# Side-chain swaps in a minibinder against a MarR family regulator

## The starting design

The starting design was a helical minibinder of 63 residues, modelled against a DNA-binding MarR family transcriptional regulator from Alphaproteobacteria. All structures and binding effects described here were inferred by computation, not observed in experiments.

Target sequence: MSAAAKQQPTPALPERATPEGAAPAGASLPAVYTDLGRIIESMTRRFLDVLRMELARIGIDDLSPGQALMLINIGGEELSVRDLLERGYYLGSNASYNLKHLVEAGYVDRSASQRDRRTARLRLSERGLKLCEALRGLEAVRVEALIRTDEEAADLETTYRTLRRLERAWSDLIRYDTPEY

Starting binder sequence: MKEIEELTEVFKEAYEEFGGDFQNLADFLEMMSRFEEAAEELGVDEDAAEELADELLYELIMQ

A model of the two together, with the target as the first chain:
Amino acid sequence: MSAAAKQQPTPALPERATPEGAAPAGASLPAVYTDLGRIIESMTRRFLDVLRMELARIGIDDLSPGQALMLINIGGEELSVRDLLERGYYLGSNASYNLKHLVEAGYVDRSASQRDRRTARLRLSERGLKLCEALRGLEAVRVEALIRTDEEAADLETTYRTLRRLERAWSDLIRYDTPEY
Amino acid sequence: MKEIEELTEVFKEAYEEFGGDFQNLADFLEMMSRFEEAAEELGVDEDAAEELADELLYELIMQ
């Protein structure tokens, strides 16, 4: 019950007391960056818990939340194995194990794709597409409940763009500063 | 093709070095970097090397 105070009250709430007596409430750029990292970690765990609830709601018991997320991220695409694995690692999960399970459980097919040999060799099976569709249907309902105004939608787009920018920056750091083991 | 066979062995050795499992993105990228460097040294076309890597990743993961 202790509410995380949902802070974005109107300016009419607590006055913007000056923070100069307040020690560490600073909103310096480094502090904001650090707080954002903490929020991202927390949100990742909650997002996976929500996905677990959705899987239970539609009666899916042979996938973990991480596996279902990989399935959703494939969607209607045909992906290279490398691209799919890279997408999975930024969730902190074992992407190789998740892919193997999706293939063995019949949710992902290796494309017979004689077509563009340099592109995706993996895609959702018919069973995987049906599951993806069901999960996206639940997601659509959730989005309408959570994002109710044009202002909230615009905030979501801005948040998405900023997070994508951070994701690219962190991916670049990983590529350049990969630990030399 | 000798270059492809040699590149295949490079990939398999690197994959085994990581225990046949990649614990994080950095380990995966390190393996792919070694493979890409070896492909360049062996003169294997970049697109052919990418196709080979995808095939080997799938086969090794599914074994």

The binder met the target with its second and third helices and the loop leading into the second. From helix 2, Phe28 lay across the target's Arg82, Leu85, Glu86 and Tyr89, while Met32 and Glu36 flanked Arg82. From helix 3, Leu57, Tyr58, Ile61 and Met62 covered a partly hydrophobic surface that included the target's Val81, Leu85, Val103 and Leu122. Each round tested a single swap in the working design, the best sequence found up to that point.

## Glutamate 30 to valine

Swapping glutamate 30 to valine left predicted binding essentially unchanged. The glutamate, on helix 2, had no stable partner, whereas the valine rested against Thr178 and Tyr181 near the target's C terminus. This peripheral contact apparently added little, and the swap was not kept.

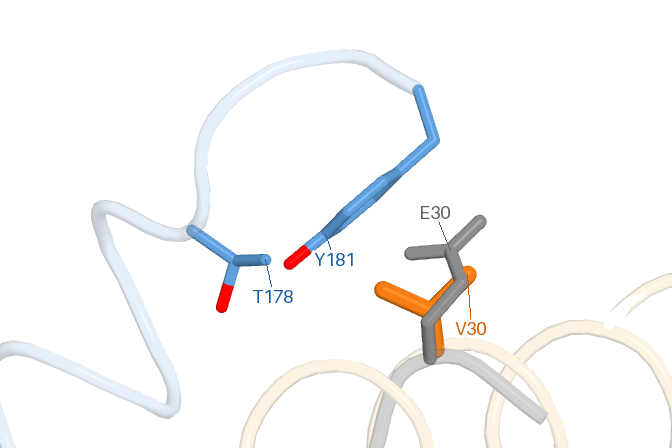
Glutamate 30 to valine beside the target's Thr178 and Tyr181, with the old side chain in gray, the new one in orange and target residues in blue. Dashes in these pictures mark polar contacts in a single prediction; the description keeps to bonds found in a majority of the models.

## Glutamate 55 to leucine

The swap of glutamate 55 to leucine, on helix 3, was computed to be neutral. Glu55 only grazed the target's Arg110 in this model, and leucine merely brushed Arg110 and Ala120. One marginal contact seemed to have replaced another, and glutamate stayed.

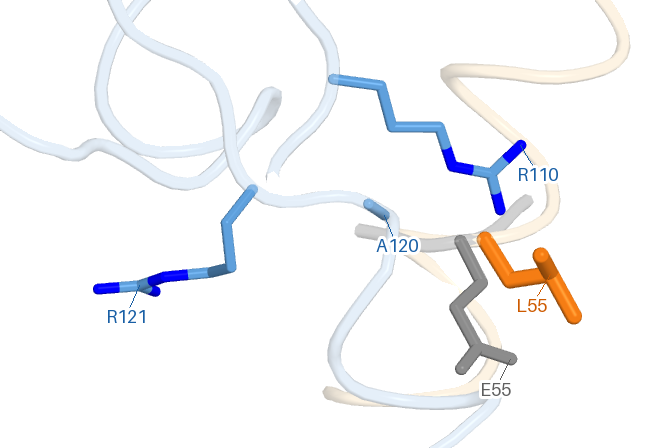
Glutamate 55 to leucine, with the target's Arg110, Ala120 and Arg121.

## Glutamate 36 to arginine

Changing glutamate 36 to arginine had no clear effect on predicted affinity. A salt bridge from helix 2 to the target's Arg82 gave way to two positive charges close together, which would ordinarily be costly. However, the binder's Glu50 now paired with Arg82 and may have compensated. The working design remained as it was.

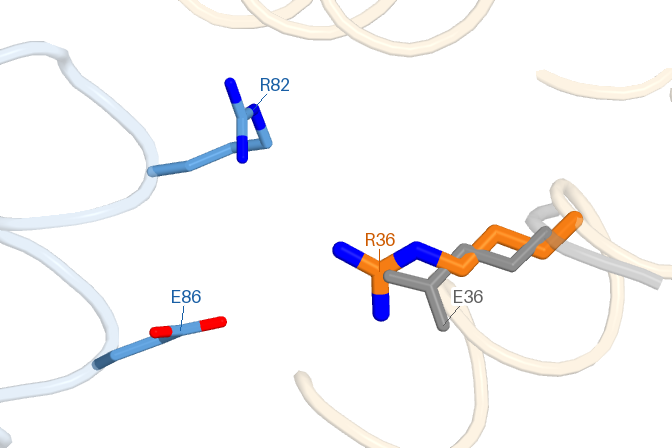
Glutamate 36 to arginine, near the target's Arg82 and Glu86.

## Aspartate 54 to leucine

With aspartate 54 changed to leucine, the design was a far poorer predicted binder. Asp54, on helix 3, had formed a hydrogen bond to the backbone of the target's Arg82, which a leucine side chain cannot do. The variant could not be placed reliably on the target, so its contacts were unknown. The small carboxylate plausibly helped to fix the binder's position, and it was retained.

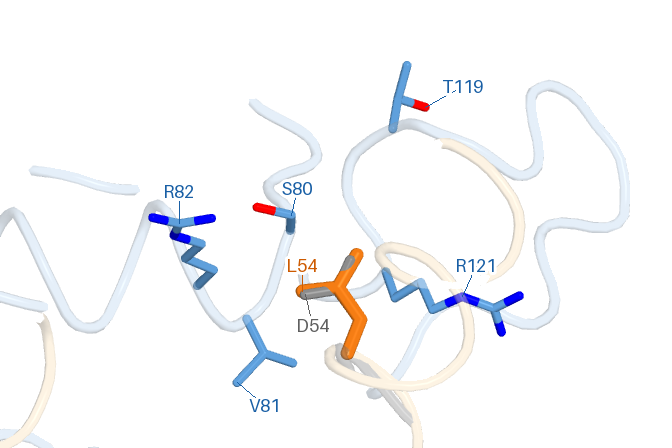
Aspartate 54 to leucine, with the variant laid onto the earlier design's pose beside the target's Ser80, Val81, Arg82, Thr119 and Arg121.

## Asparagine 24 to phenylalanine

Predicted binding was about the same after the swap of asparagine 24 to phenylalanine. This loop residue had lain at the very edge of the target's Tyr89, and the new ring found no lasting contact. A hydrogen bond appeared between the backbone of the binder's Gly20 and the target's Ser96, without evident benefit. The swap was set aside.

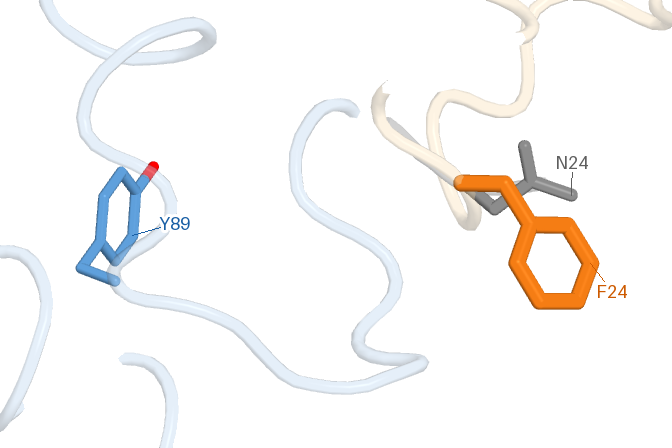
Asparagine 24 to phenylalanine, with the target's Tyr89.

## Leucine 25 to glutamine

Replacing leucine 25 with glutamine increased predicted affinity. Early in helix 2, the leucine had leaned on the target's Glu86, Tyr89 and Ile174. Glutamine kept the contact with Tyr89, settled against Tyr90 and formed a hydrogen bond to it. Tyrosines offer polar groups as well as flat rings, so a flexible amide able to both pack and hydrogen-bond probably suited this site better than a hydrocarbon. Gln25 entered the working design.

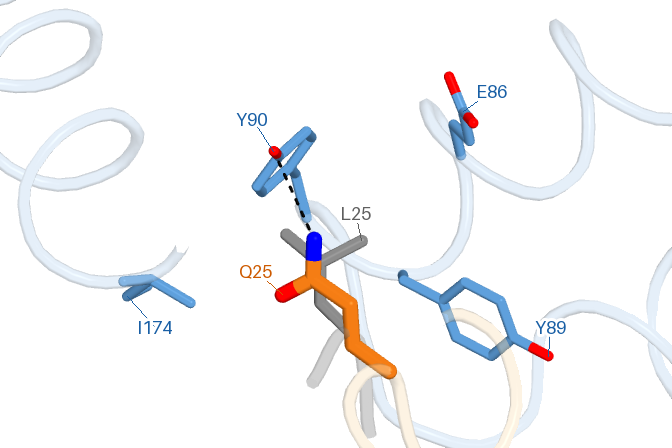
Leucine 25 to glutamine among the target's Glu86, Tyr89, Tyr90 and Ile174.

## Leucine 29 to isoleucine

The leucine 29 to isoleucine variant was predicted to bind about as tightly as the working design. By this stage Leu29, on helix 2, only skimmed the target's Arg175. Isoleucine sat more firmly against that arginine, but the contact seemed to matter little, and leucine was left in place.

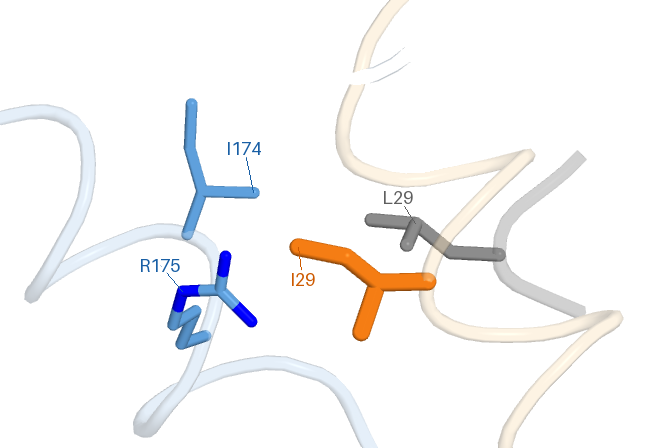
Leucine 29 to isoleucine, beside the target's Ile174 and Arg175.

## Isoleucine 61 to leucine

Exchanging isoleucine 61 for leucine was computed to be strongly unfavorable. Near the end of helix 3, the isoleucine had fitted among the target's Leu85, Ser96 and Lys100; leucine reached only Ser96. A new contact between the binder's Met62 and the target's Leu99 did not make up the difference. The two isomers are alike in size and hydrophobicity but branch at different carbons, which suggested that this site was sensitive to shape. Ile61 stayed.

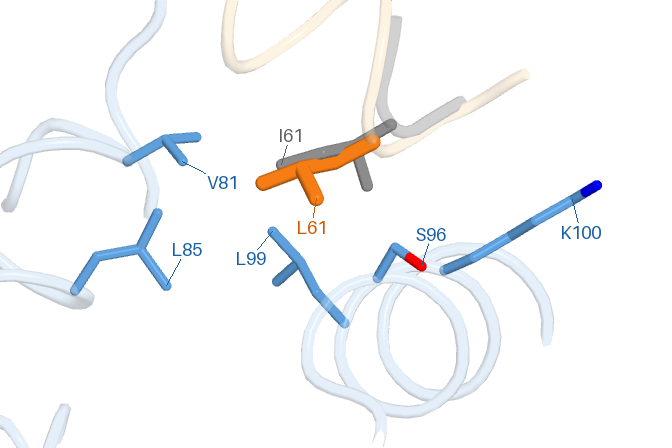
Isoleucine 61 to leucine, with the target's Val81, Leu85, Ser96, Leu99 and Lys100.

## Phenylalanine 28 to lysine

Predicted binding was weaker when phenylalanine 28 became lysine. The ring had covered the target's Arg82, Leu85, Glu86 and Tyr89, whereas lysine offered just a salt bridge to Glu86. Further along helix 2, the binder's Met32 and Glu36 both lost hold of Arg82. An ion pair, even with new contacts from the binder's Asp21 and Asp54, was apparently a poor substitute for broad packing, and the swap was dropped.

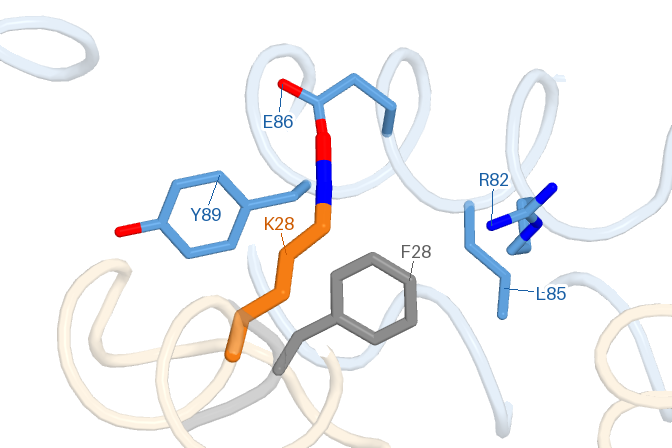
Phenylalanine 28 to lysine, against the target's Arg82, Leu85, Glu86 and Tyr89.

## Glutamate 37 to methionine

Swapping glutamate 37 to methionine made no appreciable difference to predicted affinity. Neither side chain engaged the target consistently from this position on helix 2, so the added hydrophobic surface had nothing to cover. Elsewhere, the binder's Glu51 came to rest against the target's Arg118. The swap was not carried forward.

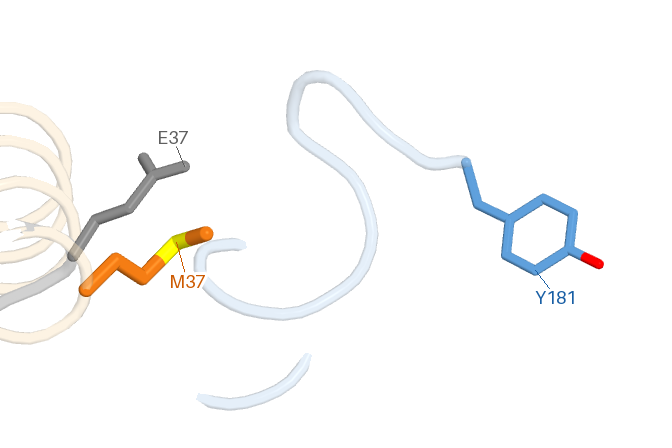
Glutamate 37 to methionine, with the target's Tyr181.

## Methionine 62 to tryptophan

The methionine 62 to tryptophan variant was predicted to bind more weakly. At the end of helix 3, methionine had lain against the target's Lys100 and Val103. Tryptophan instead reached Val81, Leu99 and Arg110, and the binder shifted on the target. Although new contacts formed, the binder's Tyr58 left Val81, and its Met32 and Glu36 parted from Arg82. The bulky ring may have found room only by displacing its neighbors. Met62 was retained.

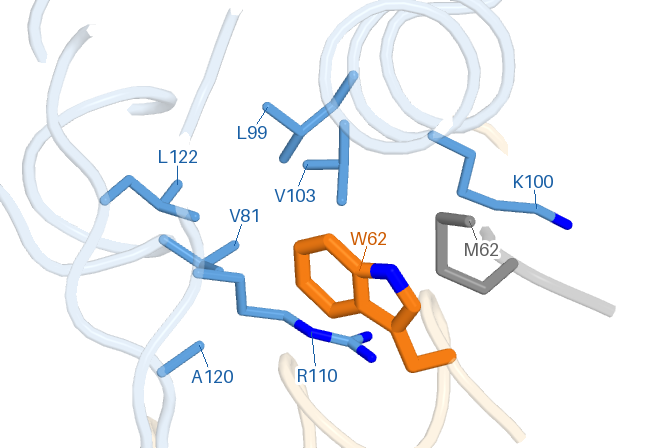
Methionine 62 to tryptophan, amid the target's Val81, Leu99, Lys100, Val103, Arg110 and Leu122.

## Glutamate 55 to tryptophan

Predicted affinity decreased on changing glutamate 55 to tryptophan. In the working design, Glu55 now formed a salt bridge with the target's Arg110, and tryptophan traded this for contact with Arg118. Leucine had been tolerated here, though at a stage when that bridge was absent. The cost could therefore have come from the lost ion pair, the ring's bulk, or both. Glutamate again stayed.

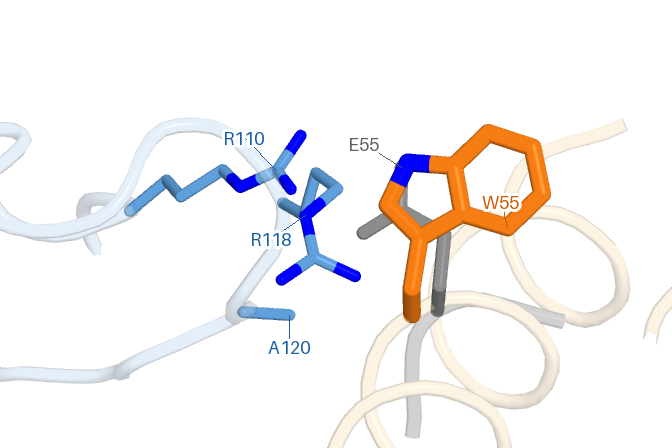
Glutamate 55 to tryptophan, near the target's Arg110, Arg118 and Ala120.

## Glutamine 25 to isoleucine

Turning glutamine 25 into isoleucine gave a poorer predicted binder. Isoleucine touched the target's Glu86, Tyr90 and Ile174, much like the original leucine, but lost the contact with Tyr89 and the hydrogen bond to Tyr90. Polar contacts gained by the binder's Asp21 and Glu50 did not offset this. Glutamine was kept, and its advantage over both aliphatic residues supported a role for the amide.

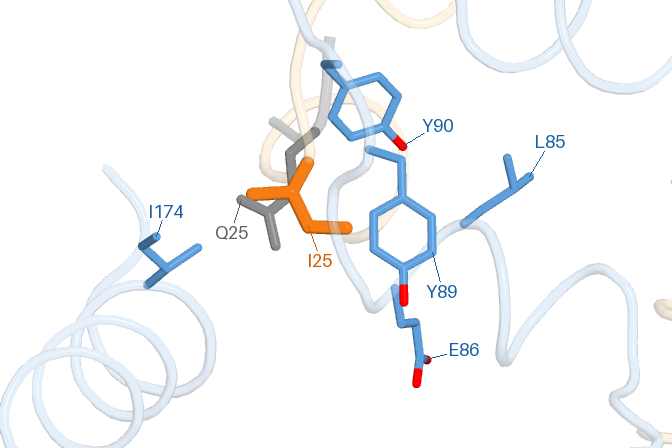
Glutamine 25 to isoleucine, with the target's Leu85, Glu86, Tyr89, Tyr90 and Ile174.

## Leucine 29 to lysine

The swap of leucine 29 to lysine was computed to be neither favorable nor unfavorable. The faint contact with the target's Arg175 disappeared, and lysine found no steady replacement. Since isoleucine had also made no difference, this position appeared to contribute little. Leu29 remained.

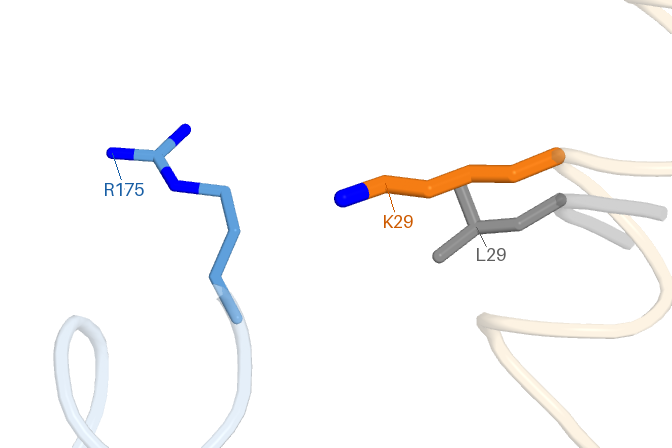
Leucine 29 to lysine, beside the target's Arg175.

## Tyrosine 58 to asparagine

Changing tyrosine 58 to asparagine weakened predicted binding. From helix 3, the tyrosine ring had lain against Val81 on a target helix and Arg110 and Leu122 on its strands. Asparagine turned to Thr119 and Ala120, forming a hydrogen bond to the latter's backbone. The binder's Ile61 and Met62 both gained contact with Val81 but left Lys100. The small polar residue probably could not fill the space vacated by the ring, and the swap was discarded.

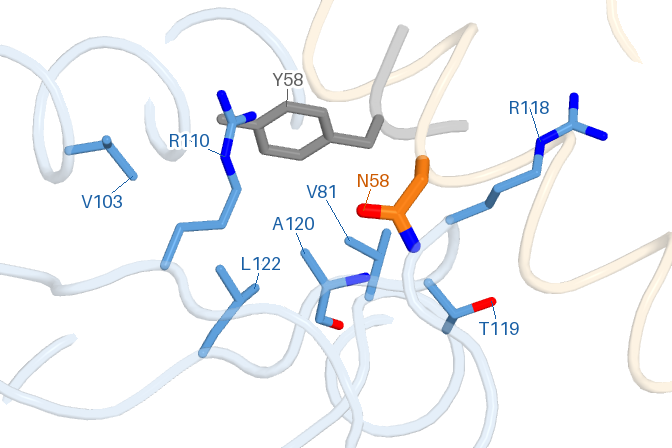
Tyrosine 58 to asparagine, with the target's Val81, Arg110, Thr119, Ala120 and Leu122.

## Isoleucine 61 to serine

The swap of isoleucine 61 to serine was computed to be unfavorable. Serine touched and hydrogen-bonded to the target's Ser96 but gave up Leu85 and Lys100. Leucine had lost those same partners, so both results pointed to the importance of isoleucine's fit, and Ile61 was kept. The new hydrogen bond might explain why serine cost less than leucine.

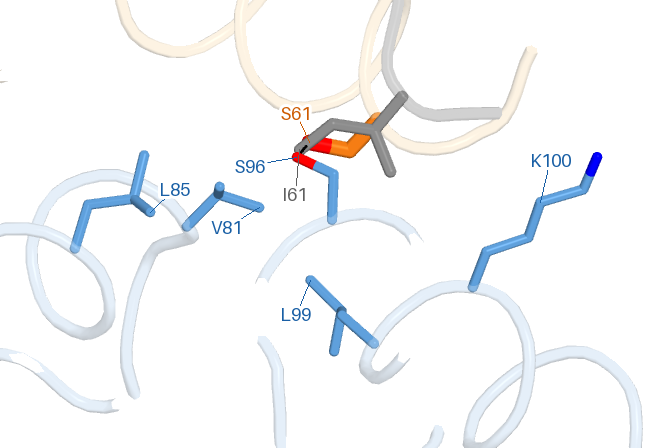
Isoleucine 61 to serine, among the target's Val81, Leu85, Ser96, Leu99 and Lys100.

## Tyrosine 58 to tryptophan

With tyrosine 58 swapped to tryptophan, the design was predicted to bind more tightly. The indole kept the target's Arg110 and Leu122 and reached Val103, where tyrosine had touched Val81. The binder's Asp54 also gained a salt bridge with Arg110, and its Leu29 met Glu86. Together with the asparagine result, this suggested that a large aromatic face suited the space between the target's helices and strands. Trp58 joined Gln25 in the working design.

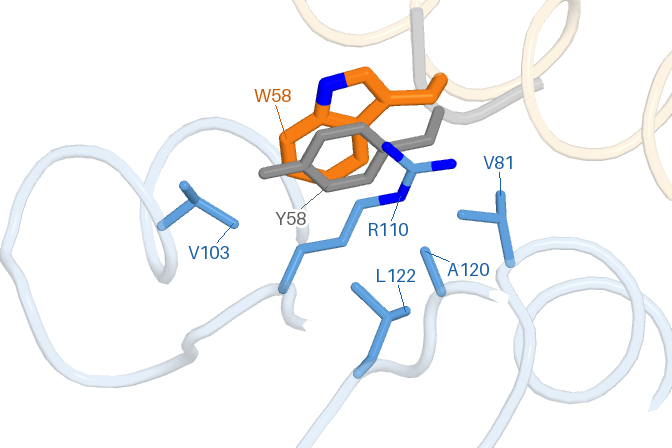
Tyrosine 58 to tryptophan, with the target's Val81, Val103, Arg110, Ala120 and Leu122.

## Glutamine 23 to aspartate

Predicted binding was stronger after the swap of glutamine 23 to aspartate. In the loop before helix 2, glutamine had only glanced off the target's Tyr90 and Asn94, whereas the shorter aspartate nestled against Asn94. The binder's Asp54 meanwhile gained contact with Thr119 and lost a hydrogen bond to the backbone of Val81. A closer fit of the loop may have helped, though the contacts did not fully explain the gain. Asp23 was adopted.

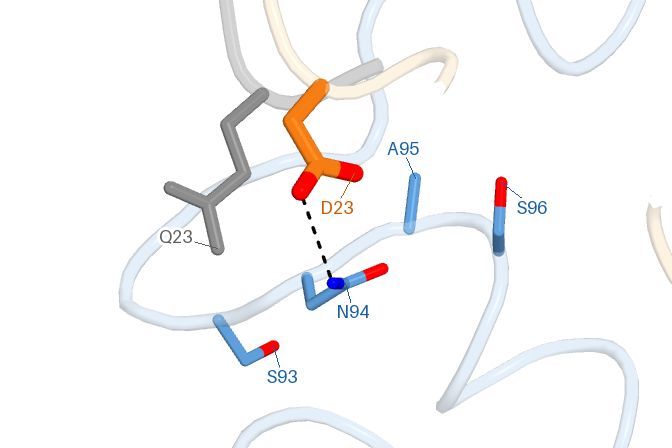
Glutamine 23 to aspartate, beside the target's Ser93, Asn94, Ala95 and Ser96.

## The final design

The best design overall carried three swaps: glutamine 23 to aspartate, leucine 25 to glutamine and tyrosine 58 to tryptophan. It was a far better predicted binder than the starting design, and its interface was modelled with confidence.

Final binder sequence: MKEIEELTEVFKEAYEEFGGDFDNQADFLEMMSRFEEAAEELGVDEDAAEELADELLWELIMQ

In this model, the binder's Gln25 still lay against the target's Tyr90, but its hydrogen bond went to the backbone of Glu86. Trp58 touched both Val81 and Val103, along with Arg110 and Leu122. On helix 3, Asp54 and Glu55 formed salt bridges with the target's Arg110, and Glu51 with Arg118.

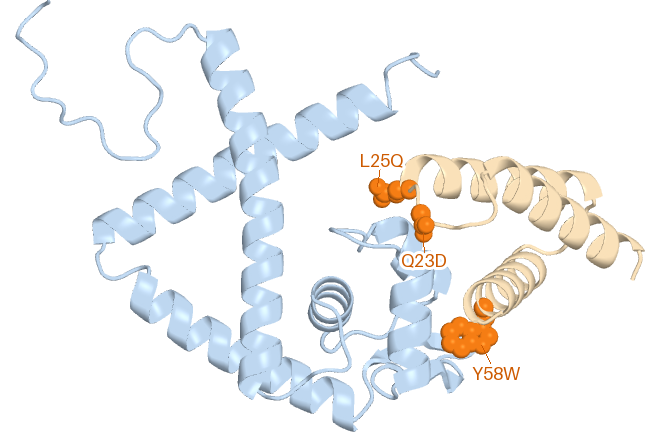
The whole final complex, with the target in pale blue, the binder in pale orange and the side chains that differ from the start as orange spheres.

## What this target wants from a binder

The predictions favored a closely fitted hydrophobic core. On the binder, this meant phenylalanine at 28 over the target's Arg82, Leu85 and Glu86; tryptophan at 58 against Val81, Val103, Arg110 and Leu122; isoleucine at 61 beside Ser96, Leu99 and Lys100; and flexible methionine at 62 against Lys100 and Val103. The binder's Leu57 and Met32 also lay in the interface but were not varied.

Around that core, the predictions favored polar residues: aspartate at 23 beside the target's Asn94, glutamine at 25 beside Tyr90, and aspartate at 54, with glutamate at 55 less essential, facing Arg110. Binder positions 24, 29, 30, 36 and 37 were indifferent to the swaps tried.

The computed results argued against aliphatic replacements at 25 or 54, tryptophan at 55 or 62, and trading core packing at 28, 58 or 61 for an isolated salt bridge or hydrogen bond. At 61, even the seemingly conservative leucine was predicted to bind far more weakly than isoleucine.